Scientist: The target is a sigma-70 family RNA polymerase sigma factor from Eubacteriales, or possibly one domain of it: MNISDKNITTLLESRNEQALKLLSEKYGGLCSSISYNVLGNRSDSEEVTNDTYMKVWNTIPPEKPRSLCAYVAKIVRNLSLDKLRYNNRSKRCGETDALLSELEECIPATDNTEKSAENNELKSVLNAFLAQLDERTRKIFVLRYFACYSIADISERLAITETNTTSILNRTRTKLRKYLSDKDVYIQKGE

The starting design is a 63-residue minibinder: MTKKEKQLEKMREIVEALYKAFGGNEKFKEYADEYLEEFEEDGDDEDYEEFFEFIFVFQLAFA

This is the structural model for those sequences.
């Protein structure tokens, strides 16, 4: 069935609850994929997916997103990360700062403002880098730096040793550093 | 090439690279192509910047 985003938005604007059915039909697979890959359990994933539909319902109107797909994806990601942080709050608060430092060390810096990369260029190069990784390496990197999993949690989820997880992350960061350098991607000093 | 044409070319390159990385996932391609069509029709610089956050979320979905 060809479900139109325009039809969903029209139903949302008219406060017609059929919008929720169409949201689940069109975006249910995307929402559950994102939430499950972040949260790792079905019960939490279903809860976040339903919360996503309710958030869309409660914010459109008056929100007028240019892409409904991008809006839904952003909401489910953010709710998934919020839930993950809540589930792991005692362990993860300090690690988040250390993780950002690890990733930032891979990004070269420059004093030359004309050579400083814009935010979208850095994101573009990073996405291209991730696409070149094998599936397992990419998943480990994404779980570590974007879903904020501990080494132990990644290792358990993927059924590999912590030594393997650490080794893969170290090699991947080295590859990222070289990739960014080869692409002449720099950030302005002091950022 | 115009600025928008360069942006669209870069977006298409990223979509193709990820399509391959995701094992030829047709659902990913469908969502991504819809974004590209909307961007080509009336996208602006803000939509271009948002594309990279949008596509990054698919790493969580399909990696």
């Amino acid at each position: 069935m060809n479900i139109s985003d325009k039809n969903i938005t029209t139903l949302l604007e008219s406060r017609n609850e059929q919008a929720l059915k169409l949201l689940s039909e069109k975006y249910g697979g995307l929402c559950s994929s994102i939430s499950y890959n972040v949260l790792g359990n079905r019960s939490d994933s279903e809860e976040v997916t339903n919360d996503t539909y309710m958030k869309v319902w409660n914010t459109i109107p008056p929100e007028k997103p240019r892409s409904l797909c991008a809006y839904v994806a952003k909401i489910v990601r953010n709710l998934s990360l919020d839930k993950l942080r809540y589930n792991n709050r005692s362990k993860r608060c300090g690690e988040t700062d250390a993780l950002l430092s690890e990733l930032e060390e891979c990004i070269p810096a420059t004093d030359n403002t004309e050579k400083s990369a814009e935010n979208n260029e850095l994101k573009s190069v990073l996405n291209a880098f991730l696409a070149q990784l094998d599936e397992r390496t990419r998943k480990i990197f994404v779980l570590r730096y974007f879903a904020c999993y501990s080494i132990a949690d990644i290792s358990e989820r993927l059924a590999i040793t912590e030594t393997n997880t650490t080794s893969i992350l170290n090699r991947t960061r080295t590859k990222l550093r070289k990739y960014l350098s080869d692409k002449d991607v720099y950030i302005q000093k002091g950022e | 090439m115009t600025k928008k044409e360069k942006q669209l070319e870069k977006m298409r390159e990223i979509v193709e690279a990820l399509y391959k990385a995701f094992g030829g996932n047709e659902k990913f391609k469908e969502y991504a192509d819809e974004y590209l069509e909307e961007f080509e029709e009336d996208g602006d610089d803000e939509d271009y910047e948002e594309f990279f956050e949008f596509i990054f979320v698919f790493q969580l979905a399909f990696a």

Where do they meet?

Colleague: Mostly along the binder's third helix, which lies against nonpolar target residues such as Leu30, Ile34, Leu130 and Phe146, and polar ones including Asn37, Arg77 and Asn127. The first helix touches target Ala131, the second reaches Tyr27 and Cys69, and acidic binder residues pair with Arg66. All structures and binding outcomes here are computed, with no measurements behind them.

Scientist: Take binder phenylalanine 56 to asparagine with alanine 61 to leucine. Better, worse or a tie?

Colleague: Far worse than the start, by prediction. Phe56 originally rests against target Leu130 and Phe146, while Ala61 touches Ile34 and makes a backbone hydrogen bond with Asn37. The mutant cannot be placed reliably. Lost nonpolar contact or crowding could be responsible.

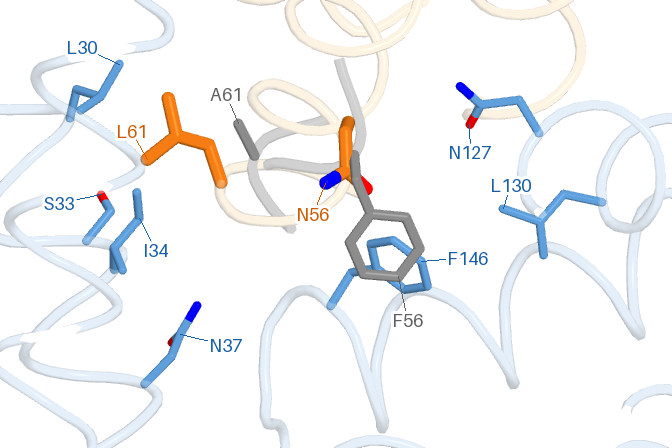
Binder alanine 61 to leucine and phenylalanine 56 to asparagine, with old side chains gray, new ones orange, and target residues including Ile34 and Phe146 blue. Dashes in these pictures mark polar contacts in a single prediction; the discussion ignores those that don't recur across predictions.

Scientist: Is tyrosine 31 to asparagine, with glutamate 49 to leucine, likely to make the binder stickier?

Colleague: No, it is predicted to be much less sticky. Tyr31, on the second helix, contacts target Tyr27, Leu30 and Cys69 and hydrogen-bonds to the Lys26 backbone. Glu49, on the third, touches target Asn120. The new contacts are uncertain. Asparagine probably cannot cover the ring's surface, though either mutation could contribute.

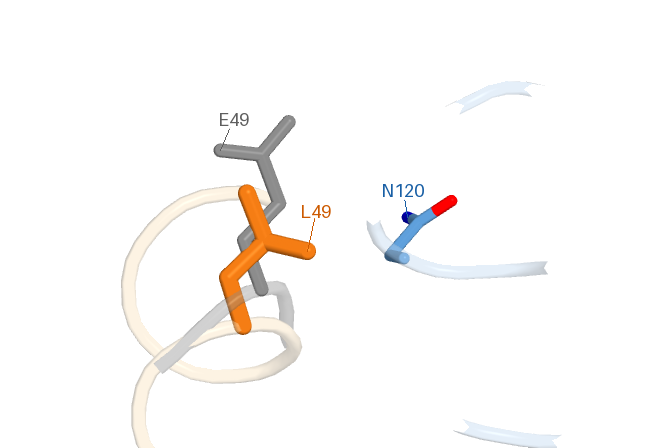
Glutamate 49 to leucine, overlaid on the earlier pose beside target Asn120.

Scientist: Might glutamine 59 to leucine make a weaker binder?

Colleague: Yes, weaker in the prediction, with no dependable bound structure. Gln59, on the third helix, hydrogen-bonds to target Asn127 and leans on Leu130. Leucine's side chain cannot make that bond, which suggests the amide matters.

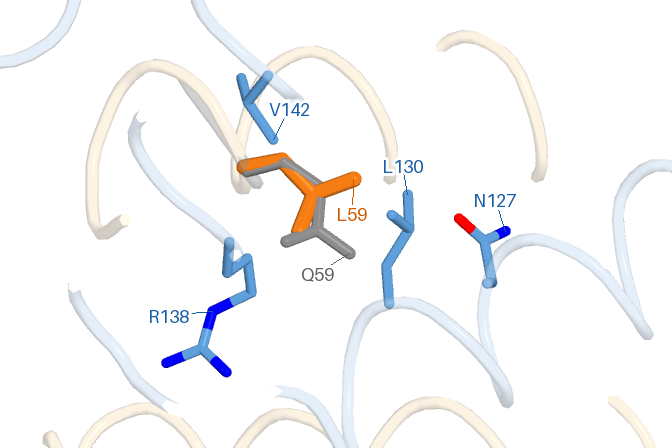
Glutamine 59 to leucine near target Asn127 and Leu130.

Scientist: Is binding diminished with alanine 61 to valine?

Colleague: Yes, predicted binding is greatly diminished. Ala61 sits against target Ile34 and Asn37, and with valine the binder's placement becomes unclear. Since this mutation comes alone, I infer there is little room for a branched side chain.

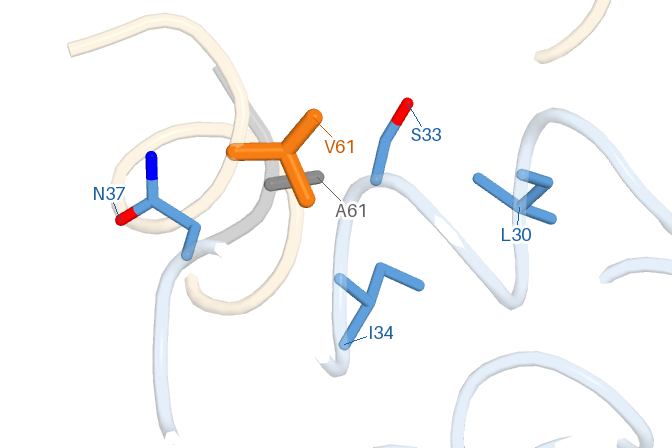
Alanine 61 to valine beside target Ser33, Ile34 and Asn37.

Scientist: How would you label phenylalanine 52 to glutamine plus phenylalanine 62 to leucine?

Colleague: Worse, as computed. On the third helix, Phe52 lies across target Asn120, Lys123 and Ser124, whereas Phe62 only grazes Leu30 and Asn37. Losing the broader contact may matter more, but neither a trustworthy structure nor a single mutation settles that.

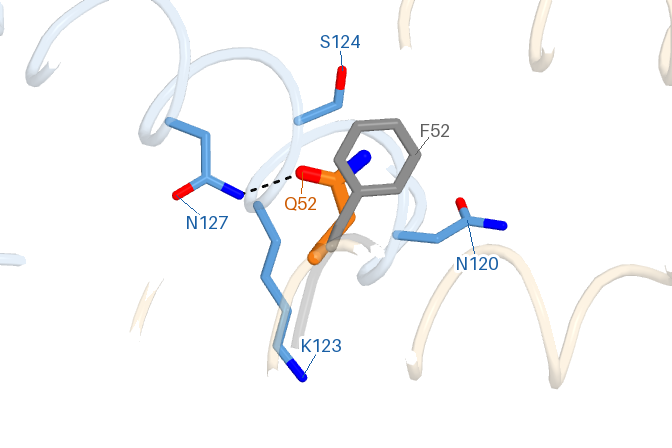
Phenylalanine 52 to glutamine near target Asn120, Lys123 and Ser124.

Scientist: Would phenylalanine 56 to methionine make it stickier?

Colleague: Yes, it is expected to be much stickier, and it replaces the start as the working design. Met56 keeps the contact with target Phe146 and trades Leu130 for Leu126 and Asn127. Binder Glu50 also gains contact with target Ala70. A flexible nonpolar chain may fit this surface better than a rigid ring.

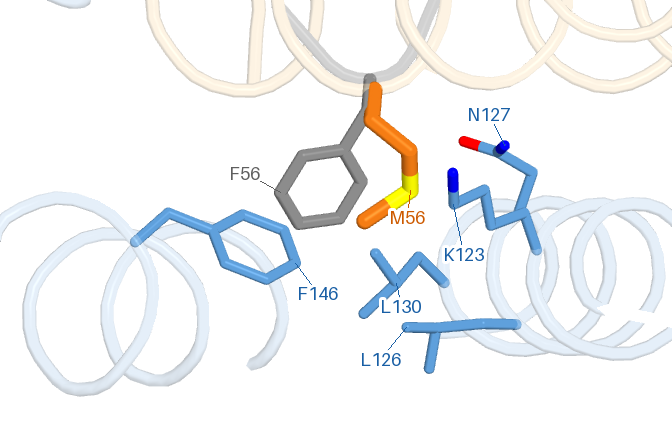
Phenylalanine 56 to methionine among target Leu126, Asn127, Leu130 and Phe146.

Scientist: I wonder whether valine 57 to tryptophan with alanine 61 to threonine weakens that design.

Colleague: Yes, it is modelled as far weaker. Val57, midway along the third helix, nestles against target Ile34, Ala73 and Arg77, and Ala61 also meets Ile34. No convincing complex emerges. Both replacements add bulk, so crowding is plausible, as with valine at 61.

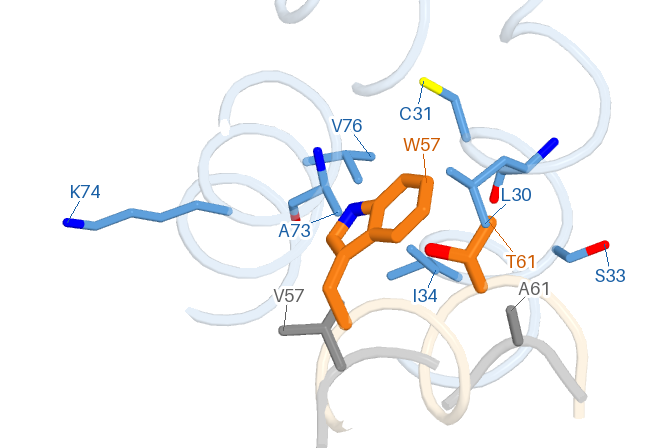
Valine 57 to tryptophan and alanine 61 to threonine, overlaid on the earlier pose near target Ile34 and Ala73.

Scientist: Does glutamate 49 to aspartate with glutamine 59 to glutamate diminish binding?

Colleague: Yes, sharply, according to the prediction, and the bound arrangement is uncertain. Glu49 touches target Asn120, while Gln59 bonds to Asn127 and now contacts Leu130, Val142 and Phe146. Glutamate at 59 would lose a hydrogen-bond donor and put charge among nonpolar neighbours, although shortening residue 49 may also hurt.

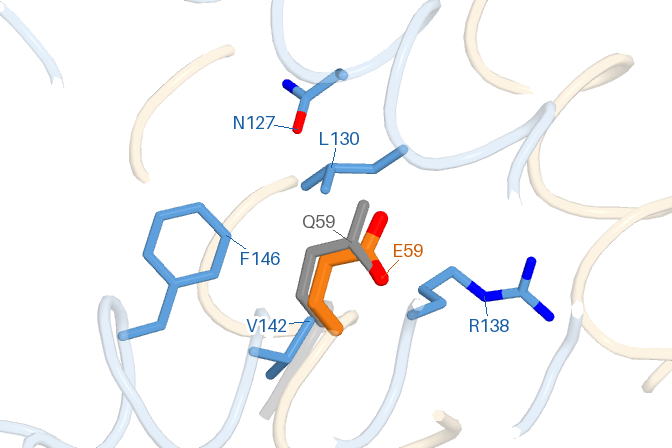
Glutamine 59 to glutamate near target Asn127, Leu130, Val142 and Phe146.

Scientist: Better, worse or a tie for isoleucine 55 to methionine with alanine 63 to leucine?

Colleague: Far better in the prediction, so both join the working design. At the binder's tail, Ala63 touches target Arg138 and Val142, whereas leucine reaches Asn37, Lys139, Val142 and Leu143. Residue 55 loosens its contact with target Asn127, which gains a backbone hydrogen bond with binder Phe52. Some packing against target Leu30 and Ile34 is lost. The tail's wider coverage may explain the gain, but the mutations are not separated.

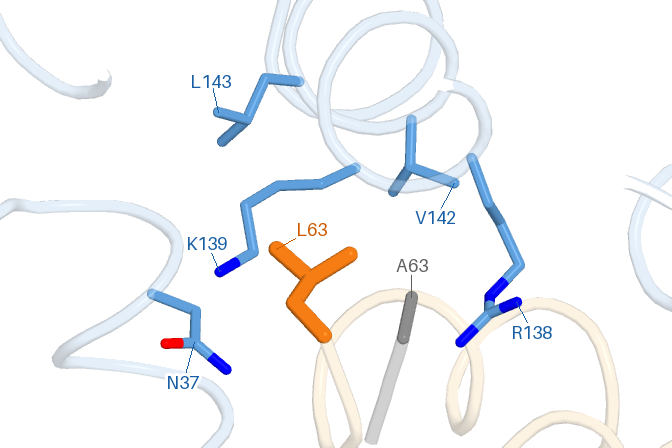
Alanine 63 to leucine among target Asn37, Lys139, Val142 and Leu143.

Scientist: Is leucine 63 to aspartate likely to be stickier?

Colleague: No, it is predicted to be far less sticky. Aspartate gives up target Asn37, Val142 and Leu143 and merely brushes Glu135, Arg138 and Lys139. Despite the positive charges nearby, this spot appears to prefer nonpolar packing.

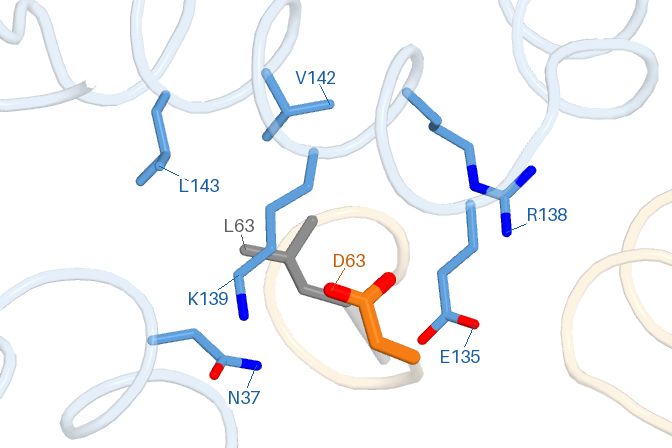
Leucine 63 to aspartate near target Arg138, Lys139, Val142 and Leu143.

Scientist: Could you tell me whether leucine 18 to serine makes a weaker binder?

Colleague: Not weaker, just about equivalent as modelled, so leucine stays. On the first helix, Leu18 rests on target Ala131, which serine hardly reaches. Target Arg138 loses its hydrogen bond with binder Ala21 but gains bonds with Gln59 and Phe62, perhaps compensating.

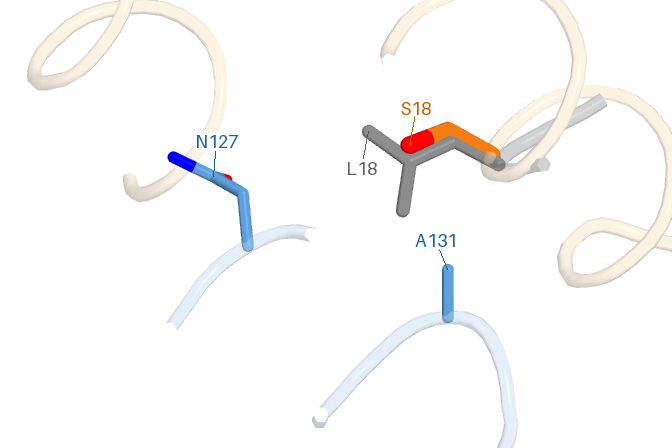
Leucine 18 to serine beside target Asn127 and Ala131.

Scientist: Is binding diminished by valine 57 to aspartate with phenylalanine 58 to leucine?

Colleague: No, predicted binding is enhanced, and the working design takes both. Asp57 keeps valine's contacts with target Ala73 and Arg77 and adds a salt bridge to that arginine. Leu58 retains little of phenylalanine's contact with target Leu30. The charge pairing plausibly outweighs the lost packing, though neither mutation appears alone.

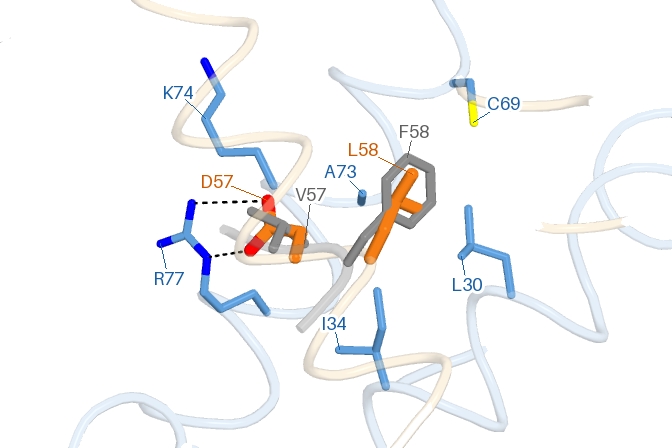
Valine 57 to aspartate and phenylalanine 58 to leucine near target Leu30, Ala73 and Arg77.

Scientist: What label fits tyrosine 31 to serine with aspartate 44 to tryptophan?

Colleague: Worse, by a large computed margin, with no reliable placement. The mutant removes the ring lying against target Tyr27, Leu30 and Cys69, along with a binder loop's salt bridge to Arg66. Both mutants lacking Tyr31 fare badly, but each carries a second mutation.

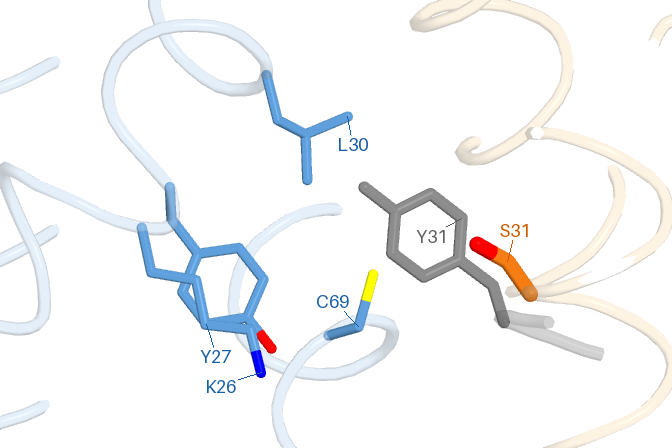
Tyrosine 31 to serine near target Tyr27, Leu30 and Cys69.

Scientist: Should glutamate 38 to leucine with phenylalanine 54 to leucine make it stickier?

Colleague: No, expected binding is about unchanged, and neither is kept. On the second helix, Leu38 removes a negative charge near target Asp5 and touches Ser67. On the third, Leu54 keeps target Cys69 and Ala70 but loses Ala73. The effects may cancel, or both may be small.

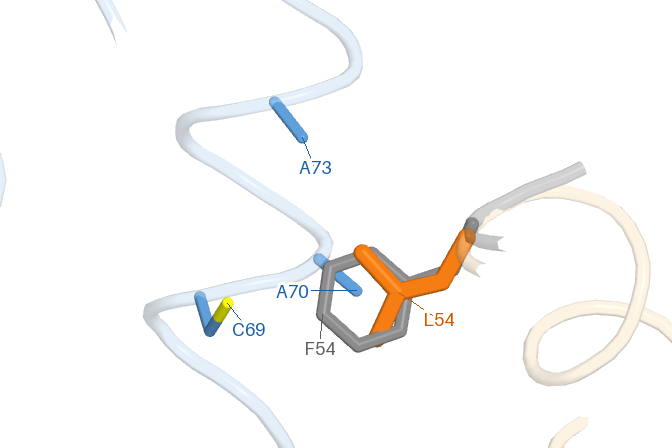
Phenylalanine 54 to leucine beside target Cys69, Ala70 and Ala73.

Scientist: Does leucine 18 to valine give a weaker binder?

Colleague: Yes, it is predicted to be weaker. Valine only skims target Asn127 and Ala131, where leucine sits against Ala131. Yet serine loosens that contact without penalty, so the contacts do not explain the difference.

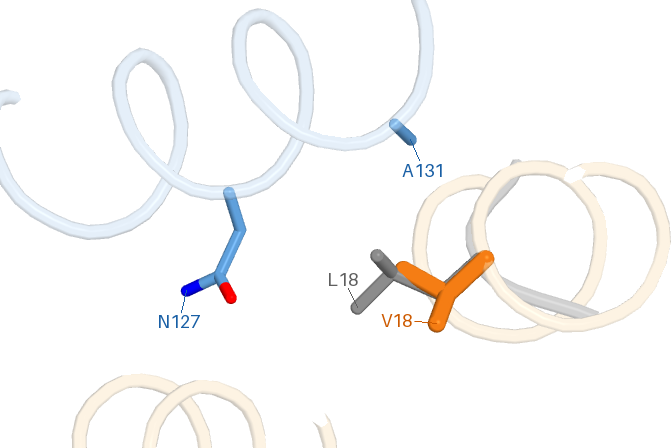
Leucine 18 to valine beside target Asn127 and Ala131.

Scientist: Which design comes out best overall?

Colleague: The one carrying Met55, Met56, Asp57, Leu58 and Leu63. It has a confidently modelled interface and is predicted to be far better than the start: MTKKEKQLEKMREIVEALYKAFGGNEKFKEYADEYLEEFEEDGDDEDYEEFFEFMMDLQLAFL

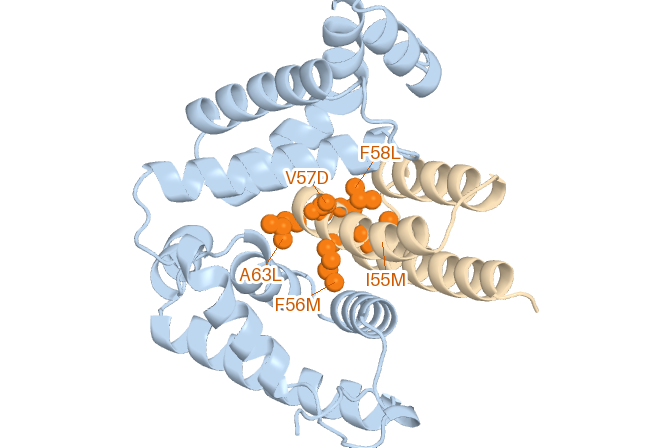
The final complex, with the target pale blue, the binder pale orange and side chains that differ from the start as orange spheres.

Scientist: So what does this target want from a binder?

Colleague: The predictions favor an interface carried by the binder's third helix and tail. The clearest preferences are flexible, nonpolar methionine at 56 against target Leu126 and Phe146, glutamine at 59 bonding to Asn127, small alanine at 61 beside Ile34, and leucine at 63 against Val142 and Leu143.

Paired mutations suggest, less firmly, an aspartate at binder position 57 facing target Arg77, another at 44 facing Arg66, and aromatic rings at 31 and 52. The predictions disfavor extra bulk at 61, aspartate at 63, replacing the amide at 59, and valine at 18, although serine is tolerated there.